Shaping a nanobody against a YlxR domain

The surface this nanobody covers belongs to a YlxR domain-containing protein from the Terrabacteria group. It brings together parts of helices, strands and loops, and it mixes nonpolar side chains with charged groups and exposed backbone. Every structure and binding effect described here is predicted by computation, and none has been measured.

The target sequence: MPIQTNKRQRTCIACGATQQKGAFHRIVRTAEGAAAFDPTGRAAGRGAYVCAGACLAAAKKTRKLERALRCKVTDQDYERLAREIALVEAPGRNEE

The starting nanobody: EVQLLESGGGEVQPGGSLRLSCAASGFTGIIVAMSWYRQAPGKQREWVSTINYNGATRYAESVKGRFTISRDNAKNTLYLQMSSLRAEDTAVYYCAALIAEGDLSNFPDLTWESYWGQGTLVTVKP

The predicted pose of the binder on its target:
């Protein structure tokens, strides 16, 4: 039996959970220095990962996204990112 | 032009099953999520289920264990397998897609747009 190998893993910037990259939403710093949601996982630039919209909201309170991406993230950026993630997650995802 | 065409609705008895389909066409870019919503007469539209670009699925509590969402990426088709149907599942079911549109060479500057189908009616006779 072949030995199962671990796939590339990432850590949520808000809660610290570590899982395979595909379990998270990636946010990337664009070449213009702005934060954007990256559904391909392959966009060039520094990336940060969150489990869910609740984790993004938690990261906003402590400005963790700015620290992870090393760029300014405005309140409008957080609102846009939250809407995009909510659209892919649908209502009723656990909120804590 | 992006089109979402639902099919598979119909009339069933309580406890019965139906499979809904939604064919997506005419899009450019990336389908980042596809969802089912439903609207019963006189009520607000409510979310039913979503499948994400990474394959993760989510369900409204009222349908968990009875409905299964899936998609066939080769056909760009979304499915909803409904079983153990109840009278309260009677509604028009809508397919929705969230698409990141634009020139993929300018990723991630794509524009996110939502599209809706026209709906397919599911009637569960009391």
């Amino acid at each position: 039996m072949p030995i199962q190998t671990n796939k590339r893993q990432r850590t949520c910037i808000a809660c610290g959970a570590t899982q395979q990259k595909g379990a998270f939403h990636r946010i990337v710093r664009t070449a213009e220095g702005a934060a954007a949601f990256d559904p391909t996982g392959r966009a060039a630039g520094r990336g940060a990962y969150v489990c869910a919209g609740a984790c993004l909201a938690a990261a906003k309170k402590t400005r963790k996204l700015e620290r992870a991406l090393r760029c300014k993230v405005t309140d409008q950026d957080y609102e846009r990112l939250a809407r995009e993630i909510a659209l892919v997650e649908a209502p009723g995802r656990n909120e804590e | 032009e992006v089109q979402l065409l639902e099919s598979g609705g119909g009339e069933v008895q309580p406890g019965g099953s139906l499979r809904l389909s939604c064919a997506a066409s005419g899009f450019t870019g990336i389908i980042v999520a596809m969802s089912w919503y439903r609207q019963a007469p006189g009520k607000q539209r409510e979310w039913v289920s979503t499948i994400n670009y990474n394959g993760a699925t989510r369900y409204a509590e009222s349908v968990k264990g009875r409905f299964t969402i899936s998609r066939d990426n080769a056909k760009n088709t979304l499915y909803l397998q409904m079983s153990s149907l109840r009278a309260e599942d009677t509604a028009v079911y809508y397919c929705a897609a969230l698409i990141a549109e634009g020139d993929l060479s300018n990723f991630p500057d794509l524009t996110w747009e939502s599209y809706w189908g026209q709906g397919t009616l599911v009637t569960v006779k009391p």

Residues are numbered sequentially along each chain, not by an antibody scheme. Mutations are always in the nanobody, whose binding loops are CDR1, CDR2 and CDR3. Each candidate is made from the best design so far, the incumbent, and compared with it. The first incumbent is the starting design, which cannot be placed reliably on the target.

1. What happens with R58→D + F107→W, in CDR2 and CDR3? The candidate is a poorer predicted binder. One mutation reverses a charge and the other enlarges an aromatic side chain, but neither design has a trustworthy position on the target, so contacts cannot explain the difference.

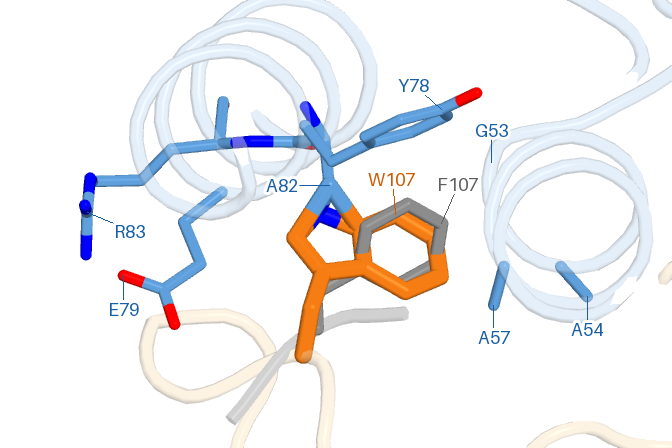
F107→W, with the old binder laid onto the new pose, shows the old side chain in gray, the new one in orange and target residues including A54, Y78 and R83 in blue. Here and below, any dashes link polar atoms that lie close in one sampled model; the text goes by what most predictions agree on, which may be fewer bonds.

2. What does N54→H do in CDR2? It is predicted to stabilize the complex and is carried forward. The nanobody now takes a well-defined position, with H54 against target G22 and T40 and hydrogen-bonded to the T40 backbone. Histidine offers both a flat ring and polar nitrogens, which plausibly suits a spot where backbone is exposed.

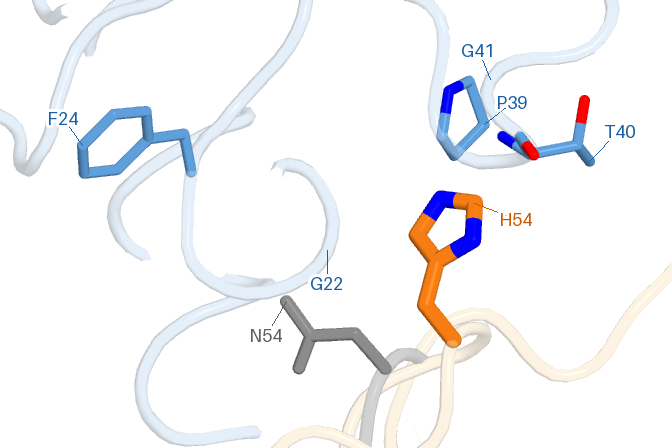
N54→H is shown with target G22, F24, P39, T40 and G41.

3. How does A56→L + F107→L fare? This pair is computed to be favorable and gives a new incumbent. In CDR3, F107 lay against target P39 and A43, whereas L107 meets A36 and D38. In CDR2, A56 grazed target G22 and A23, and L56 has no lasting partner. Hydrogen bonds from nanobody S35 and N52 to the target backbone also disappear, so the contacts do not readily explain the gain.

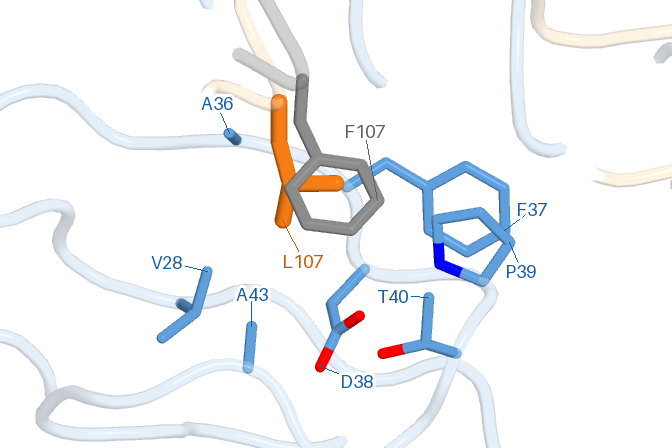
F107→L appears among target residues including A36, D38, P39 and A43.

4. What about Y53→S + W112→H? Together they are predicted to be harmful. In CDR2, Y53 hydrogen-bonded to target H25 and rested against F37, P39 and V88, while serine only brushes P39. In CDR3, W112 covered target F37, E84, L87 and V88, of which histidine keeps just E84. The lost nonpolar contact probably outweighs a new one between framework W47 and target R93.

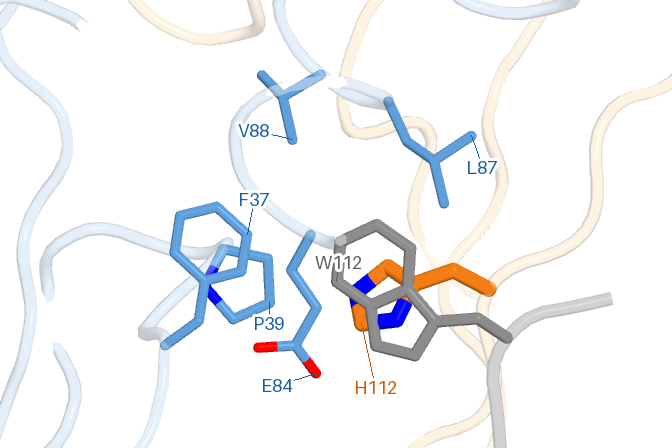
W112→H is drawn beside target F37, P39, E84, L87 and V88.

5. How do the CDR3 mutations L104→N + L107→W compare? They make a poorer predicted binder, and the incumbent stays. Polar N104 gives up the leucine's contact with target T40, and W107 trades target A36 and D38 for A43. Nanobody S35 regains a hydrogen bond to the backbone of target P91, apparently too little to compensate.

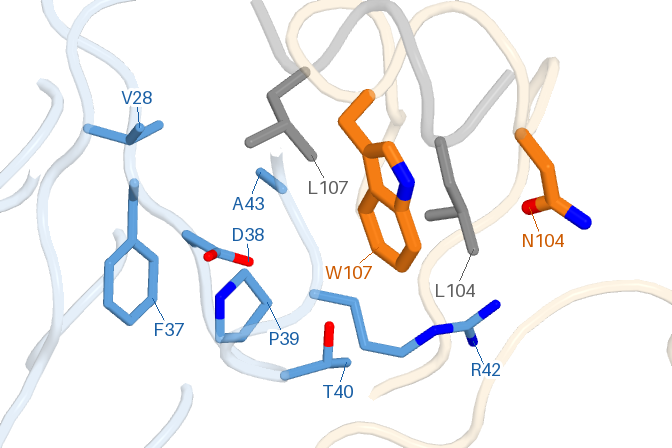
L104→N + L107→W is shown with target residues including D38, T40 and A43.

6. What follows from I30→R + L98→F? The pair is predicted to destabilize the complex severely, leaving the nanobody's position uncertain. I30 in CDR1 had touched target P39 and T40, and L98 in CDR3 had touched target L87. A long charged side chain may not suit the first spot, or a rigid ring may crowd the second, but the two effects cannot be separated.

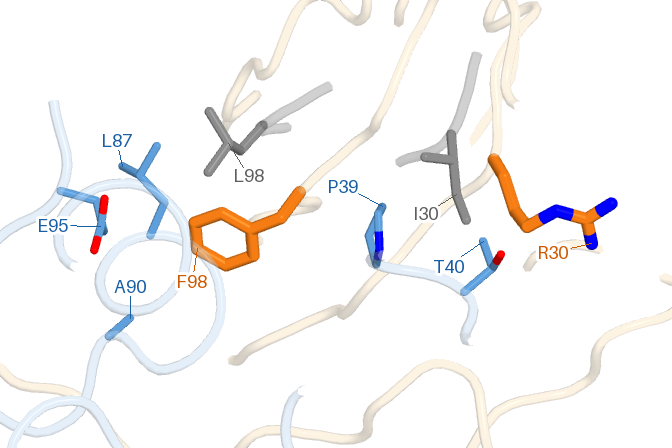
I30→R + L98→F appears with target P39, T40, L87, A90 and E95.

7. And L98→M + L104→Y? This combination is predicted to be harmless but no improvement, so it is not kept. Flexible, nonpolar M98 retains target L87 and adds V88 and P91. Y104 retains target T40, reaches R42 and forms a backbone-to-backbone hydrogen bond with A43. More contacts need not mean stronger predicted binding.

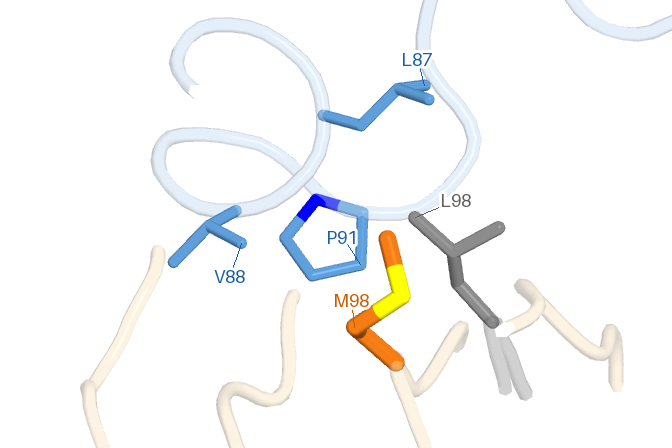
L98→M is drawn with target L87, V88 and P91.

8. What comes of Y53→S + R58→Y, both in CDR2? The result is a far poorer predicted binder with no dependable placement. Serine lacks the ring that met target F37, P39 and V88. Tyrosine replaces an arginine that touched target A90 and hydrogen-bonded to the E89 backbone. Y53→S did less damage in candidate 4, which casts suspicion on R58→Y, though that mutation is not tested alone.

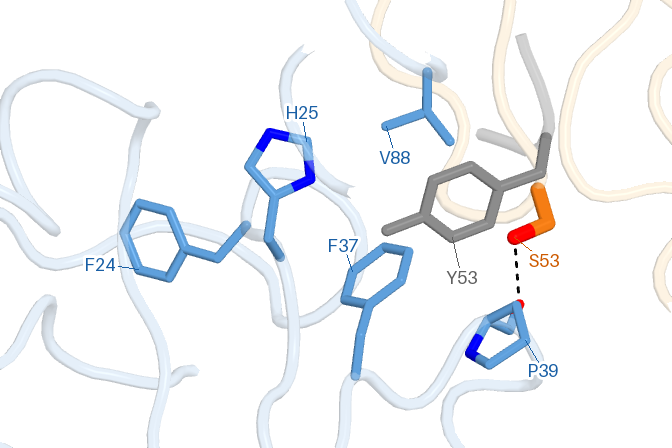
Y53→S is shown among target F24, H25, F37, P39 and V88.

9. What is the effect of A33→Q + S35→Y in CDR1? It is computed to be strongly favorable, and the candidate becomes the incumbent. Both small residues had only skimmed target P91. Now Q33 lies against target V88 and hydrogen-bonds to its backbone, while Y35 rests on P91. In CDR2, N52 recovers its bond to the backbone of target G22, which L56 also meets, although nanobody V32 loses target V88. The longer side chains seem to fill a gap, and the credit belongs to the pair.

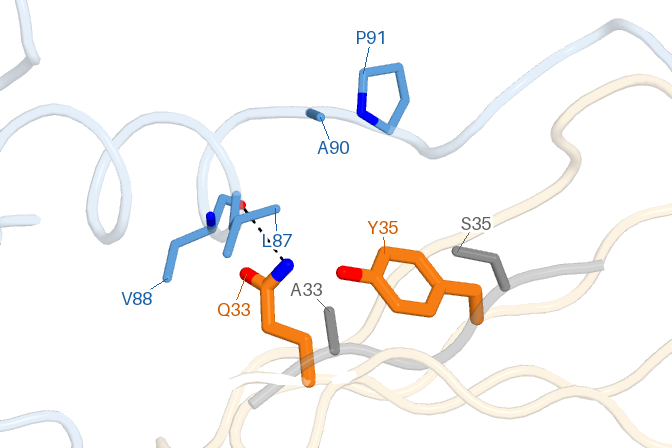
A33→Q + S35→Y appears beside target L87, V88, A90 and P91.

10. What does L98→D do on its own? It is predicted to be very harmful, and the complex can no longer be modelled with confidence. The leucine sat against target L87 and V88. Aspartate would have to shed water there with no countercharge from those hydrophobic neighbors, a likely reason that it fails where methionine was tolerated.

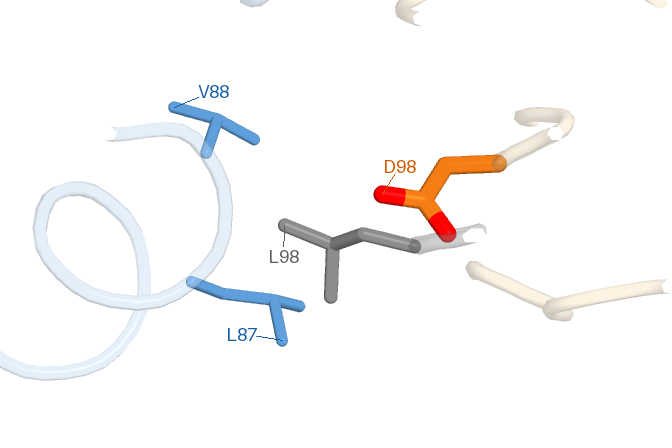
L98→D is drawn next to target L87 and V88.

11. How does CDR3 respond to P108→A? Predicted binding is essentially unchanged, and the incumbent keeps its proline. P108 rested on target T30 and A36, whereas alanine makes only glancing contact with A34, A35, A36 and R80. Nanobody L107 also loses target A36. These contacts appear to contribute little.

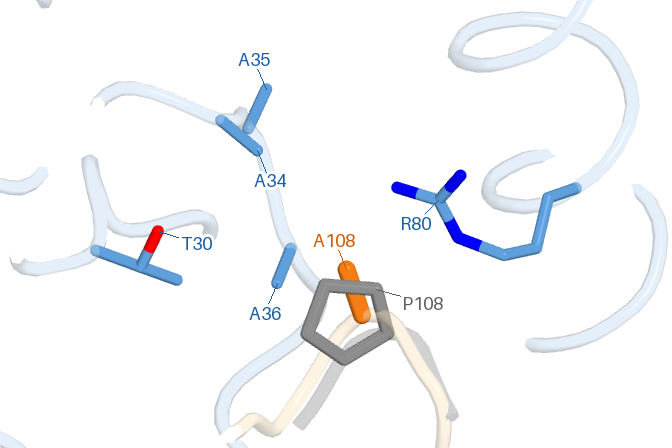
P108→A is shown with target T30, A34, A35, A36 and R80.

12. Where does H54→R + W112→F land? It is computed to be unfavorable. R54 keeps target G22 but exchanges T40 for K21. F112 still meets target F37, P39, E84 and L87, but it loses V88 and, lacking tryptophan's ring NH, the hydrogen bond to E84. Nanobody A100 and L110 gain target P39, while Y35 loses target P91. Either mutation could be responsible.

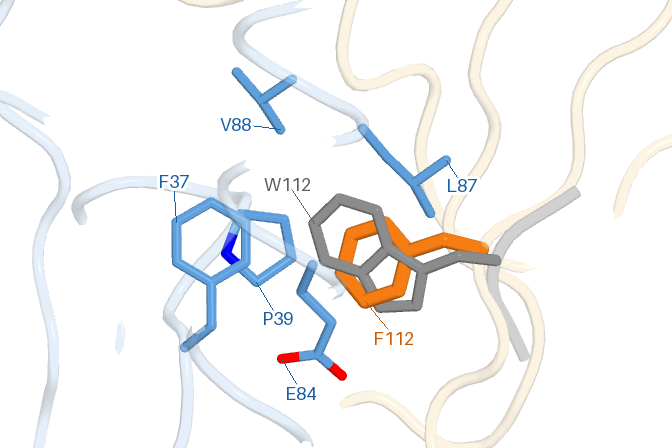
W112→F appears with target F37, P39, E84, L87 and V88.

13. What about W112→R alone? This mutation is predicted to destabilize the complex greatly, and no reliable arrangement remains. Arginine could in principle pair with target E84, but it is a poor substitute for a broad ring over F37, P39, L87 and V88. With no second mutation involved, this is the clearest sign that W112 acts as an anchor.

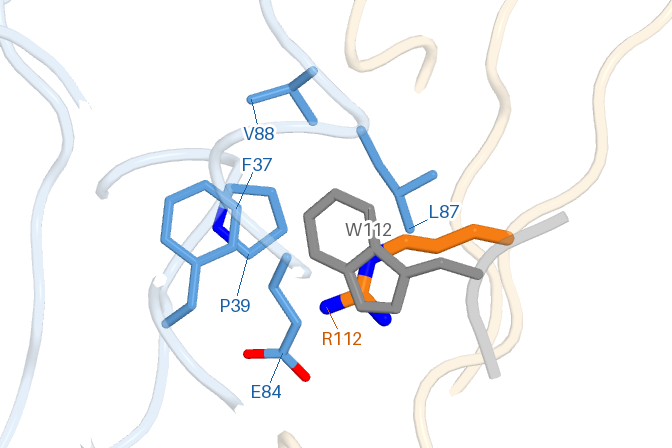
W112→R is drawn among target F37, P39, E84, L87 and V88.

14. How does Y53→H + W112→R turn out? It is a much poorer predicted binder, again without a settled position. In the incumbent, Y53 touches target T40 and W112 covers the patch around target F37. Because W112→R does similar damage alone, little can be concluded about histidine at 53.

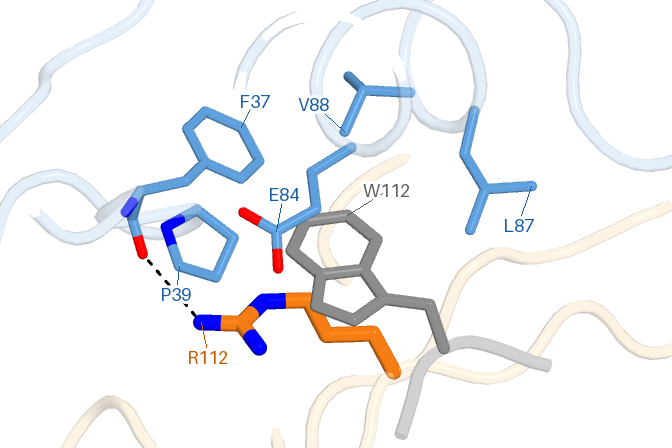
This candidate's W112→R is shown with target F37, P39, E84, L87 and V88.

15. What does L107→T change? The mutation is computed to be neutral and is not adopted. The smaller, more polar threonine lets go of target A36 and D38, while neighboring P108 picks up target A34 and R80. Nanobody H54 exchanges its packing against target T40 for a hydrogen bond to that backbone. The leucine's contacts look dispensable, or at least easily offset.

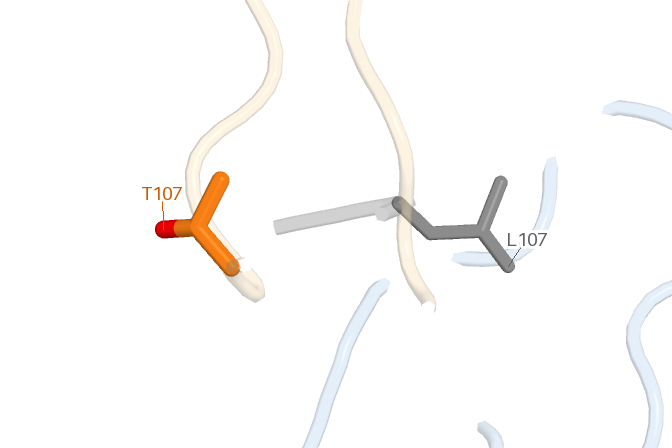
L107→T is shown with the old binder laid onto the new pose and no target residue near enough to draw.

16. What results from Y35→N + Y53→T? The pair is predicted to be helpful and is carried forward. N35 maintains the tyrosine's contact with target P91. Where Y53 leaned on target T40, T53 hydrogen-bonds to the backbone of P39. Framework W47 gains target E95, and L104 meets target T40 as H54 leaves it. The new hydrogen bond may contribute, and neither position appears to need a ring.

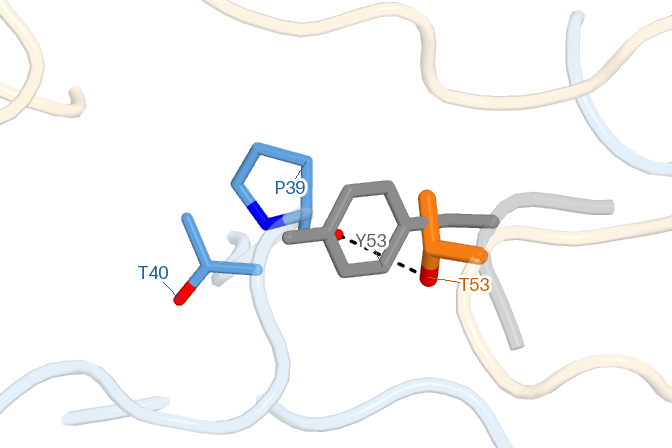
Y53→T appears beside target P39 and T40.

17. What does T57→I do in CDR2? It is computed to be highly unfavorable, so the threonine stays. Neither side chain has a persistent contact with the target, yet nanobody Q33 loses its packing against target V88. Direct contacts do not explain so large an effect. Removing the hydroxyl may alter the shape of the loop.

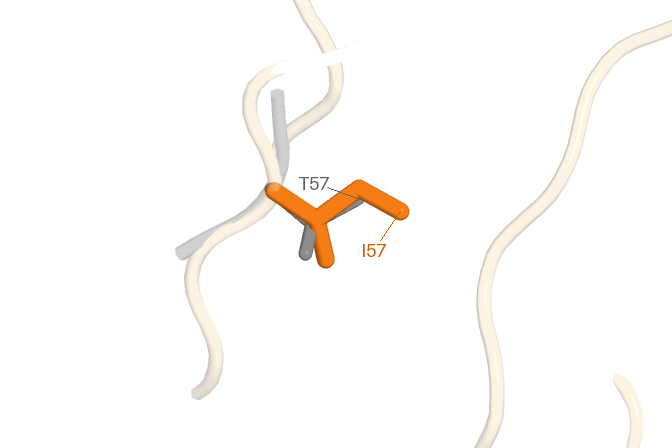
T57→I is shown with no target residue close enough to draw.

The best design overall is candidate 16, a far better predicted binder than the start, with a confidently modelled interface. Relative to the start, it carries A33→Q + S35→N + Y53→T + N54→H + A56→L + F107→L.

Its sequence: EVQLLESGGGEVQPGGSLRLSCAASGFTGIIVQMNWYRQAPGKQREWVSTINTHGLTRYAESVKGRFTISRDNAKNTLYLQMSSLRAEDTAVYYCAALIAEGDLSNLPDLTWESYWGQGTLVTVKP

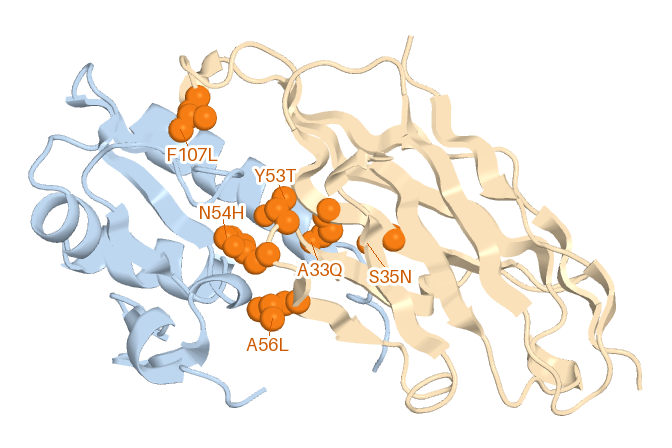
The whole final complex has the target in pale blue and the nanobody in pale orange, with side chains that differ from the start as orange spheres.

So what does this target want? The predictions favor nonpolar CDR3 side chains over the patch formed by target F37, P39, L87 and V88. Tryptophan at 112 covers much of it and hydrogen-bonds to target E84, while an aliphatic residue at 98, leucine or apparently methionine, meets target L87 and V88.

Around that core, they favor neutral polar side chains that reach the target's backbone: Q33 to V88, N52 to G22 and T53 to P39, with nanobody H54 resting on target G22. Nanobody positions 107 and 108 tolerate smaller residues, and 35 and 53 can do without aromatic ones.

The predictions argue most clearly against charge in the hydrophobic core, as with aspartate at 98 or arginine at 112, and against isoleucine in place of T57, even though it has no lasting contact with the target. Smaller rings at 112 and the replacements tried for I30 and R58 also look risky, although that evidence comes only from paired mutations.